Q: How can a small protein grip a surface where nonpolar patches lie among histidines, charged side chains and exposed backbone groups? That is the problem posed by this site on an MBL fold metallo-hydrolase from Gammaproteobacteria.

The target sequence is: MRFAYLGSGSRGNAAVISAGATHVLLDCGFPASEAERRLQRLGLEAADLAAVLVTHEHGDHIGGVSALARRHGLAVYMTLGTRAAGKMHPAVDVRVIDGHSPLTIDALEVLPYPVPHDARQPCQFVFHDGQWRLGVLSDAGCITPHIRDMLAPCDALAIEFNHDVDMLARGPYPPSLKTRVGGRLGHLSNCQSAALLADIGAERLQHLVLAHLSEQNNSPALAQQAAATALAVDPDWVQLADQADGLDWRQLAMR

The starting minibinder is: MKTYEVKPDSPLFEKLKEEVKEAESIEEPIGKNSFLQQKYDDGTIFIFFFDGKKVTKVEVIED

Co-folded model of the target and the binder:
Amino acid sequence: MRFAYLGSGSRGNAAVISAGATHVLLDCGFPASEAERRLQRLGLEAADLAAVLVTHEHGDHIGGVSALARRHGLAVYMTLGTRAAGKMHPAVDVRVIDGHSPLTIDALEVLPYPVPHDARQPCQFVFHDGQWRLGVLSDAGCITPHIRDMLAPCDALAIEFNHDVDMLARGPYPPSLKTRVGGRLGHLSNCQSAALLADIGAERLQHLVLAHLSEQNNSPALAQQAAATALAVDPDWVQLADQADGLDWRQLAMR
Amino acid sequence: MKTYEVKPDSPLFEKLKEEVKEAESIEEPIGKNSFLQQKYDDGTIFIFFFDGKKVTKVEVIED
């Protein structure tokens, strides 16, 4: 199994998870032509995708899904609440998931799980290829016991490191937006995500990717240092999903 | 902020099961293995896990 990012941040999120010839797009917050161009950086065409999975209806996750899926005849998997809020074009093949039952897409097992986030029915995903597990947590306001249970056995993690709490507090956002971002249904601070990593530990992890960094309220250095300190690892071992450049393929393998 | 699972045999769990049933305030589908996120006016959040119509787990987010 391998994974990569087309991009991550407030201006669009999309990841690719692959097992053999099976490729799944996780979210698409880019216009369809932009998503196609970013897939080509990874050596993929949109027609190579087996499906699109959607976490929730926020525009930086769903905004390009309807157009991309319609253009290429892609099946789209989402919760019923996400479908109701997301307003997919009627011609798109939407397949409703219940948000915590396993499903299979060719060579991938997909394990949806609920998260607290400000959306109609938000979920995140664990991926399993029969050998390795990848846990993705791109948007949550806090860590629940179920989130911890889903992510603890993973061999790789892509985890939201949205903001430094001091930068958010002193930053230019209106008070109501600061409260929403830092609130129970907002985004994980670097310290909240670092505490989760400290609880999980590094023993199983082949890869750690930091995702959904705020351009205004974070920096790569602050996020990397928080994660590295929590796991007692070198900061250079911690990778980031960039808004513009994404992240090239991370391969899970025997060592 | 505290996050925890409600103990299944607790008085709180039984009360929440009955409130979810009676409310039929289901903006969300109640189907096999579905879930519901519900926010209260005091900012408390519950996440209900379902197996069919049966609540199997409840998580709480509060101060």

A: It has to cover the nonpolar patches while giving buried polar groups a partner. The starting design presents strands and loops to target residues including H100, P114, P116, H146 and R184. The binder has 63 residues, so every higher number belongs to the target. All structures here are computed, as is every verdict on whether binding rises, falls or holds. Each candidate is compared with the parent, the best design so far.

Q: Do E59H and E62D improve complementarity with the target?

A: No, predicted binding is far worse. In the parent, strand residue E59 lies against the target's H146 and hydrogen-bonds to its backbone, while E62 only grazes R184. The candidate has no reliable pose. Histidine may be unable to replace that hydrogen bond, but the two substitutions cannot be separated.

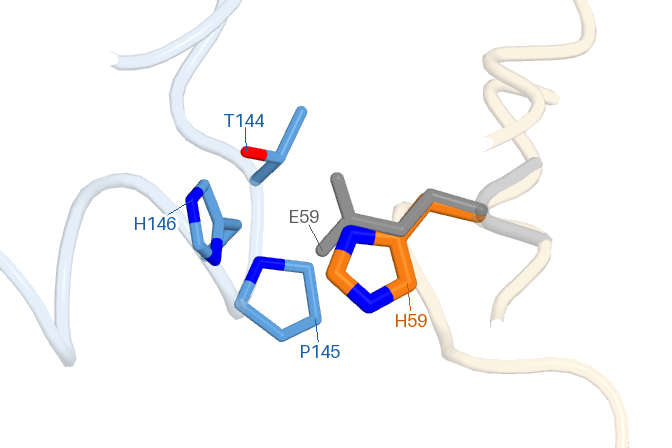
E59H near target T144, P145 and H146, with the old side chain gray, the new one orange and the target's residues blue. Throughout, dashed lines are the polar contacts of just the one model drawn; the discussion ignores those that don't recur across predictions.

Q: Do F49H and D63L make the binder bind better?

A: No, it is predicted to bind far worse. Strand residue F49 rests against H100, P114 and H146, and terminal D63 forms a salt bridge with R184. The candidate makes the ring more polar and removes the side-chain charge, and no trustworthy pose emerges.

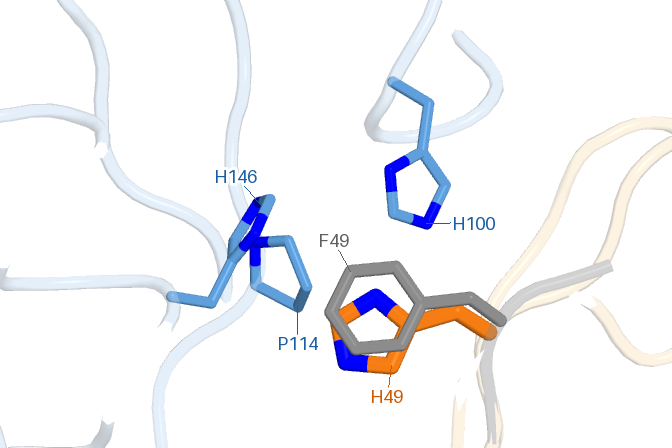
F49H beside target H100, P114 and H146.

Q: Would F35Y with F49Y hold the target more firmly?

A: No, far less firmly in the model. F35, on the second strand, contacts G99, H100, P114, Q121 and C123. Each tyrosine adds just a hydroxyl, yet the pose becomes uncertain. At least one of the two spots may lack room or a partner for that group.

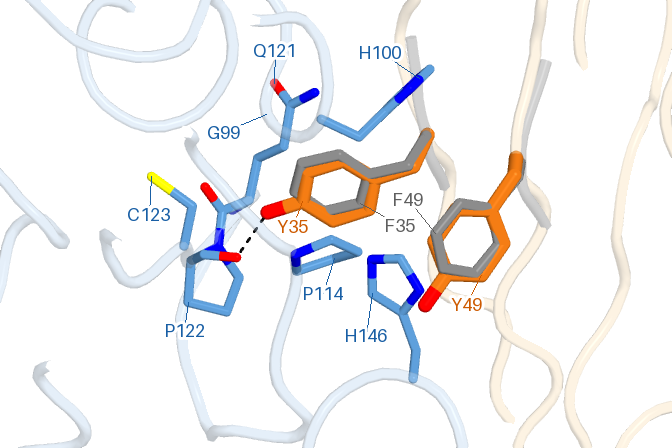
F35Y and F49Y among target H100, P114, Q121 and H146.

Q: Is E27Y with N33S a gain or a loss?

A: Seemingly neither, as the prediction barely moves. These loop substitutions trade E27's salt bridge to R120 for a glancing touch and remove N33's contacts with H100 and S101. F35 also loses contact with H100. The two loop side chains therefore seem dispensable in this parent.

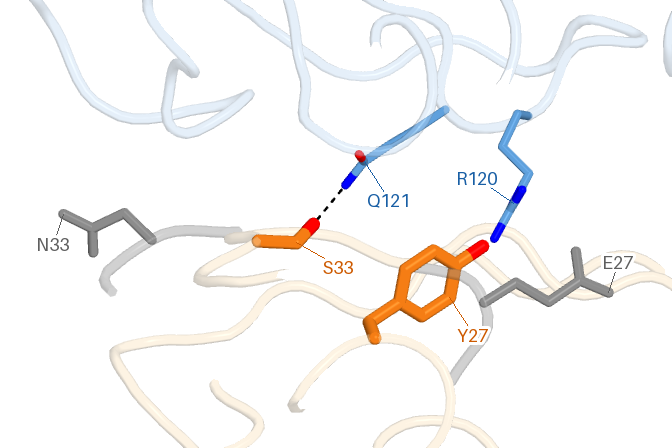
N33S and E27Y near target R120 and Q121, with the old binder overlaid on the new pose.

Q: Do Q37N and D63S improve the fit?

A: No, predicted binding worsens. Strand residue Q37 hydrogen-bonds to the backbone of H117, whereas the shorter asparagine only brushes L185. Serine gives up D63's salt bridge to R184. New backbone hydrogen bonds from I61 and E62 to R184 apparently do not compensate.

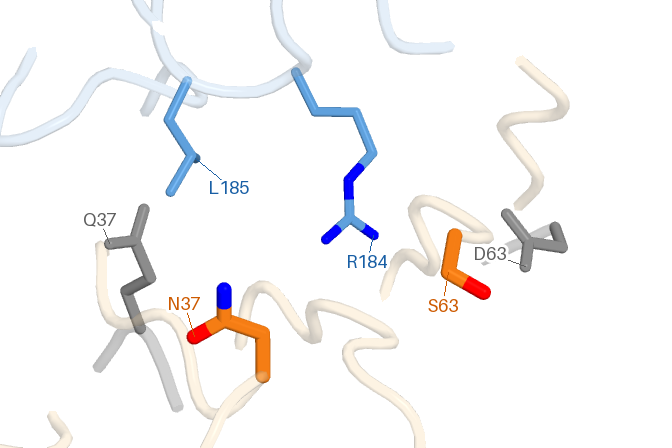
Q37N and D63S near target R184 and L185, with the old binder overlaid on the new pose.

Q: Does binding go up with K57M and E59D?

A: No, it is predicted to fall sharply, with no dependable pose. K57 and E59 share a strand, and both hydrogen-bond to H146. Methionine lacks lysine's donor group, and aspartate keeps the charge with less reach, so either could undo this polar attachment.

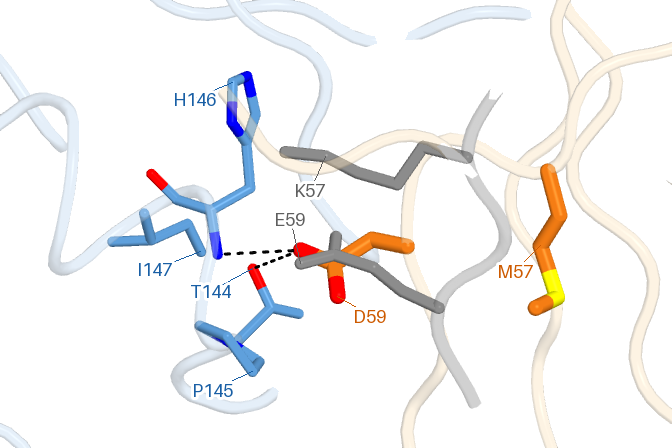
E59D and K57M near target T144, P145, H146 and I147.

Q: Would E28Q give a firmer hold?

A: Yes, a firmer one is predicted, and this candidate becomes the parent. Neither residue at this loop position touches the target steadily, and F35 loses its contact with H100, so the contacts do not explain the gain. Removing a negative charge may help indirectly.

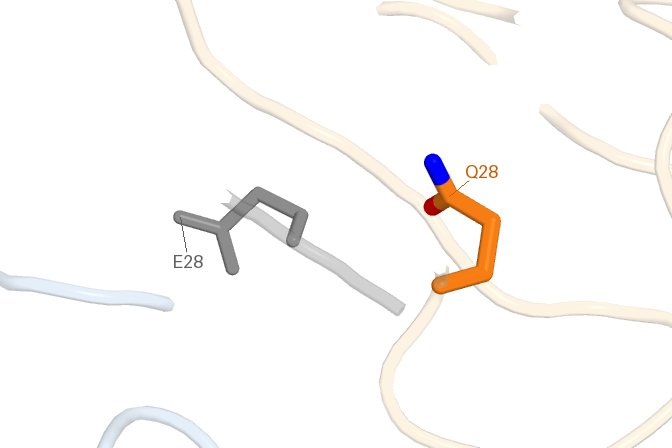
E28Q, with the old binder overlaid on the new pose and no target residue close enough to draw.

Q: Does T3V with I45Y count as a gain or a loss?

A: A predicted loss. On the first strand, valine gives up T3's hydrogen bond to the I143 backbone and lies against C142 and T144. On the third, I45 contacts R184 and L185, while tyrosine contacts P116 and L185. I47 loses P116 and Q37 loses its bond to H117, suggesting that the large ring disturbs its neighbours.

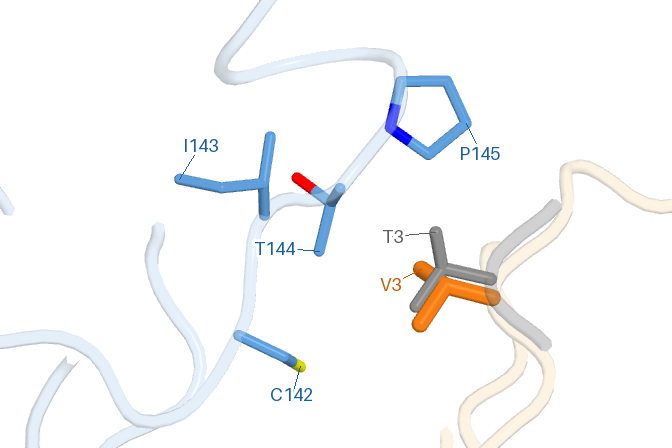
T3V beside target C142, I143, T144 and P145.

Q: Do S34G and D51K improve complementarity?

A: Yes, modelled binding improves, and both pass into the new parent. Glycine keeps the loop's backbone hydrogen bond to H100, while strand position 51 has no steady contact before or after. I30 gains a backbone bond to Q121 and F35 regains H100, although N33 and I47 lose some contacts. Glycine may let the loop settle, but the charge reversal could also contribute.

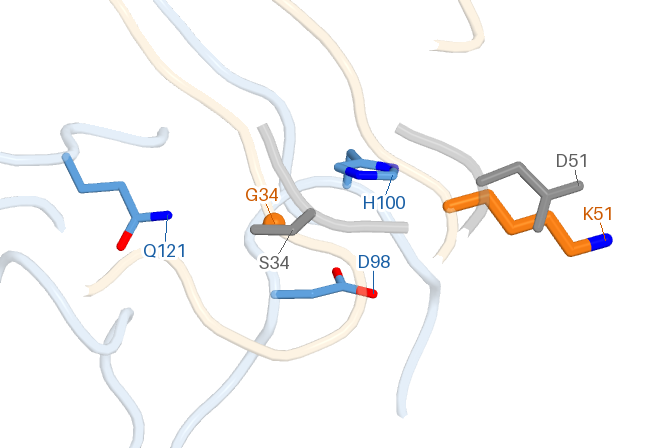
S34G and D51K near target D98, H100 and Q121.

Q: Do G34H and F35L make it bind better?

A: No, far worse by prediction, and the pose is unresolved. In the parent, G34 bonds to H100 through its backbone and F35 spans six target residues, now including P122. Histidine may crowd the loop, and leucine may be a poor replacement for the broad, flat ring.

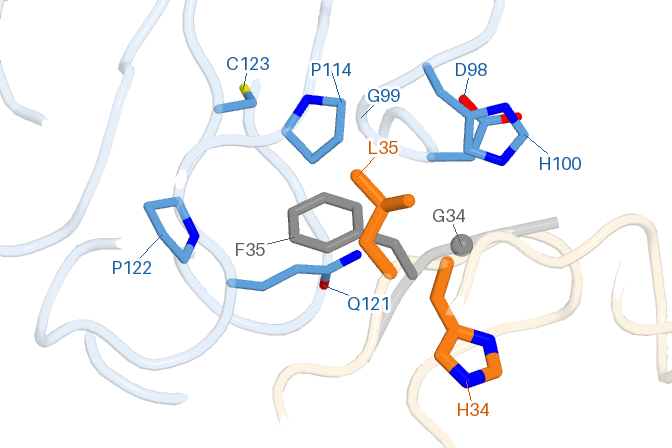
F35L and G34H near target H100, P114, Q121, P122 and C123.

Q: With I45L and F50Q, would the grip be tighter?

A: No, it is expected to be far looser. Leucine keeps L185 but loses R184, while glutamine preserves strand residue F50's backbone bond to H100. I47 loses P116, and I30 and N33 lose backbone bonds to the target. Altered branching at 45, or the loss of a ring that supports the binder's fold, could shift the sheet.

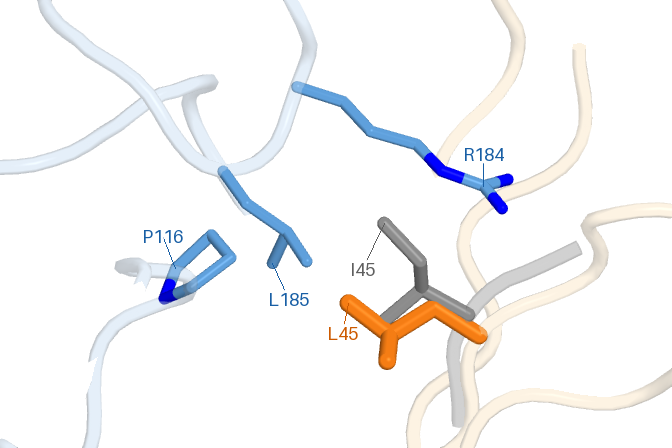
I45L near target P116, R184 and L185.

Q: Are T3H and K39L a gain or a loss?

A: A large predicted loss, with no credible pose. In the parent, T3 hydrogen-bonds to the I143 backbone and strand residue K39 just skims L185. Histidine may be too bulky at position 3, though K39L cannot be cleared.

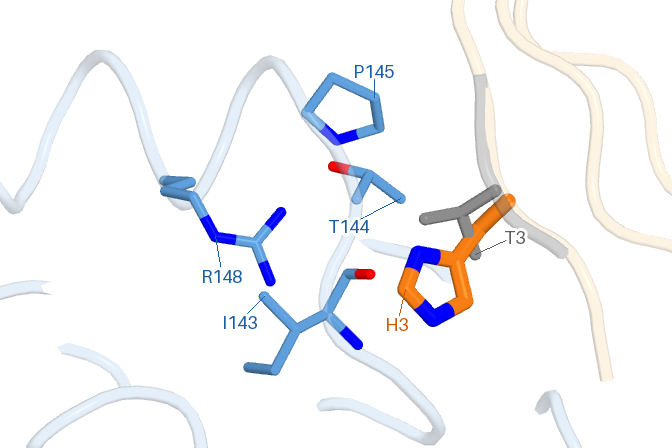
T3H near target I143, T144, P145 and R148.

Q: Do F49L and F50L make a better match to the target?

A: No, computed binding is far worse. L49 retains P114 and H146 but loses H100, while L50 keeps its backbone bond to H100. N33 and F35 also lose contacts with H100, and I30 loses its bond to Q121. One or both rings probably help seat this region.

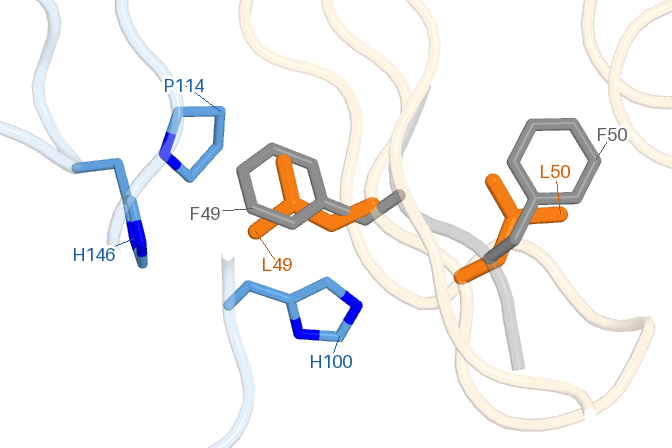
F49L and F50L beside target H100, P114 and H146.

Q: Does T3V with I45V strengthen binding?

A: Yes, predicted binding goes up, and this candidate becomes the parent. V3 again exchanges the I143 hydrogen bond for packing against C142 and T144. V45 keeps both R184 and L185, which tyrosine and leucine do not. Since T3V also appears in a losing candidate, the contrast suggests that position 45 suits a compact, beta-branched residue, although the parents differ and neither valine is tested alone.

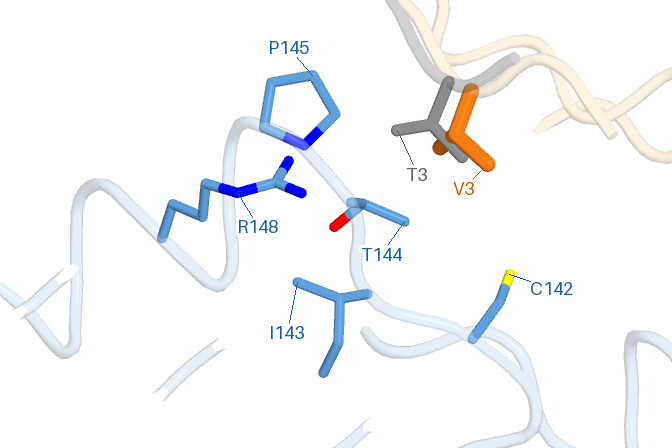
T3V near target C142, I143, T144, P145 and R148.

Q: Would P29K and I30V secure the target more firmly?

A: No, less firmly in the model. In this loop, K29 makes only fleeting contacts, as proline does, while V30 gains packing and a backbone bond with Q121. Elsewhere, E5 loses contact with P145 and E59 loses a hydrogen bond to T144. Without proline's rigidity, the binder may sit differently.

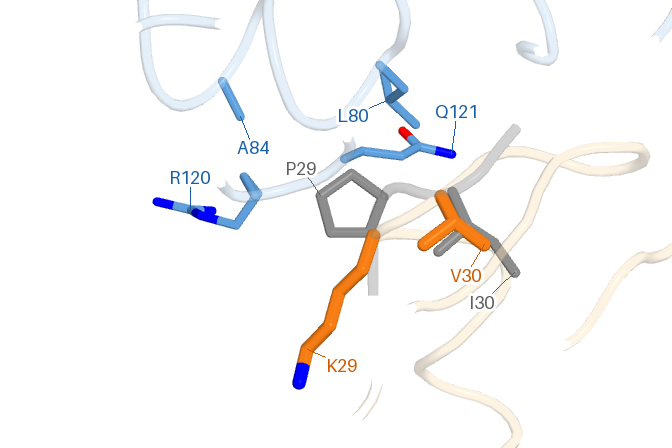
I30V and P29K near target L80, A84, R120 and Q121.

Q: Is I26L a gain or a loss?

A: A predicted loss. Loop residue I26 has no steady target contact, and leucine merely grazes L80 and R120. E27 gains a salt bridge to R120, but the E5 contact with P145 and the E59 bond to T144 again disappear. A gain at this loop may come at the expense of the opposite edge.

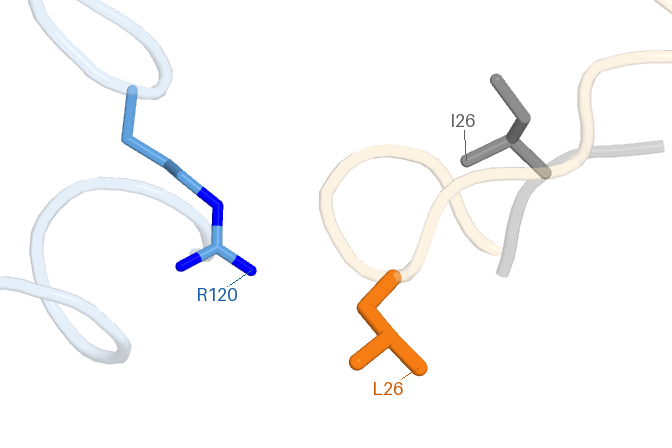
I26L near target R120, with the old binder overlaid on the new pose.

Q: Which design is best overall?

A: The one carrying T3V, E28Q, S34G, I45V and D51K. It is predicted to bind far better than the start, with a confidently modelled interface.

Its sequence is: MKVYEVKPDSPLFEKLKEEVKEAESIEQPIGKNGFLQQKYDDGTVFIFFFKGKKVTKVEVIED

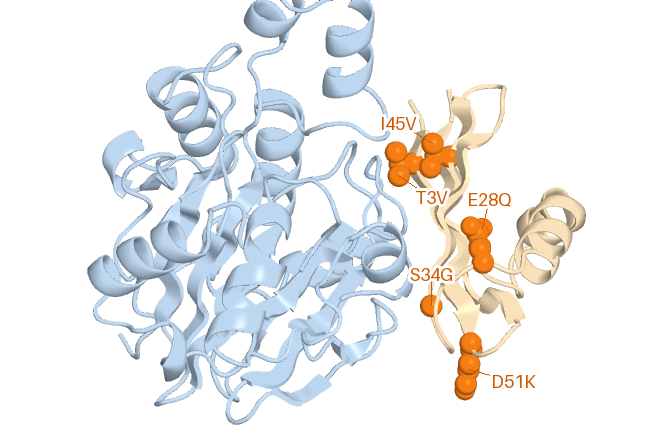
The final complex, with the target pale blue, the binder pale orange and side chains that differ from the start as orange spheres.

Q: What does this target want from a binder?

A: The predictions favor phenylalanines at binder positions 35 and 49, around the target's H100 and P114, and compact aliphatic residues alongside: V3 against C142 and T144, V45 against R184 and L185, and I47 and I61 against P116. They favor polar side chains with enough reach, namely Q37 to the H117 backbone, K57 and E59 to H146, and D63 to R184. Glycine at 34, with neutral Q28 and positive K51 outside the steady contacts, completes the preferred design.

Most of this evidence comes from paired substitutions, so individual blame is uncertain. With that caveat, the predictions argue against replacing F35, F49 or F50, adding bulk at 3, 34 or 45, shortening the polar anchors, or gaining loop contacts near R120 and Q121 at the cost of those at T144 and P145.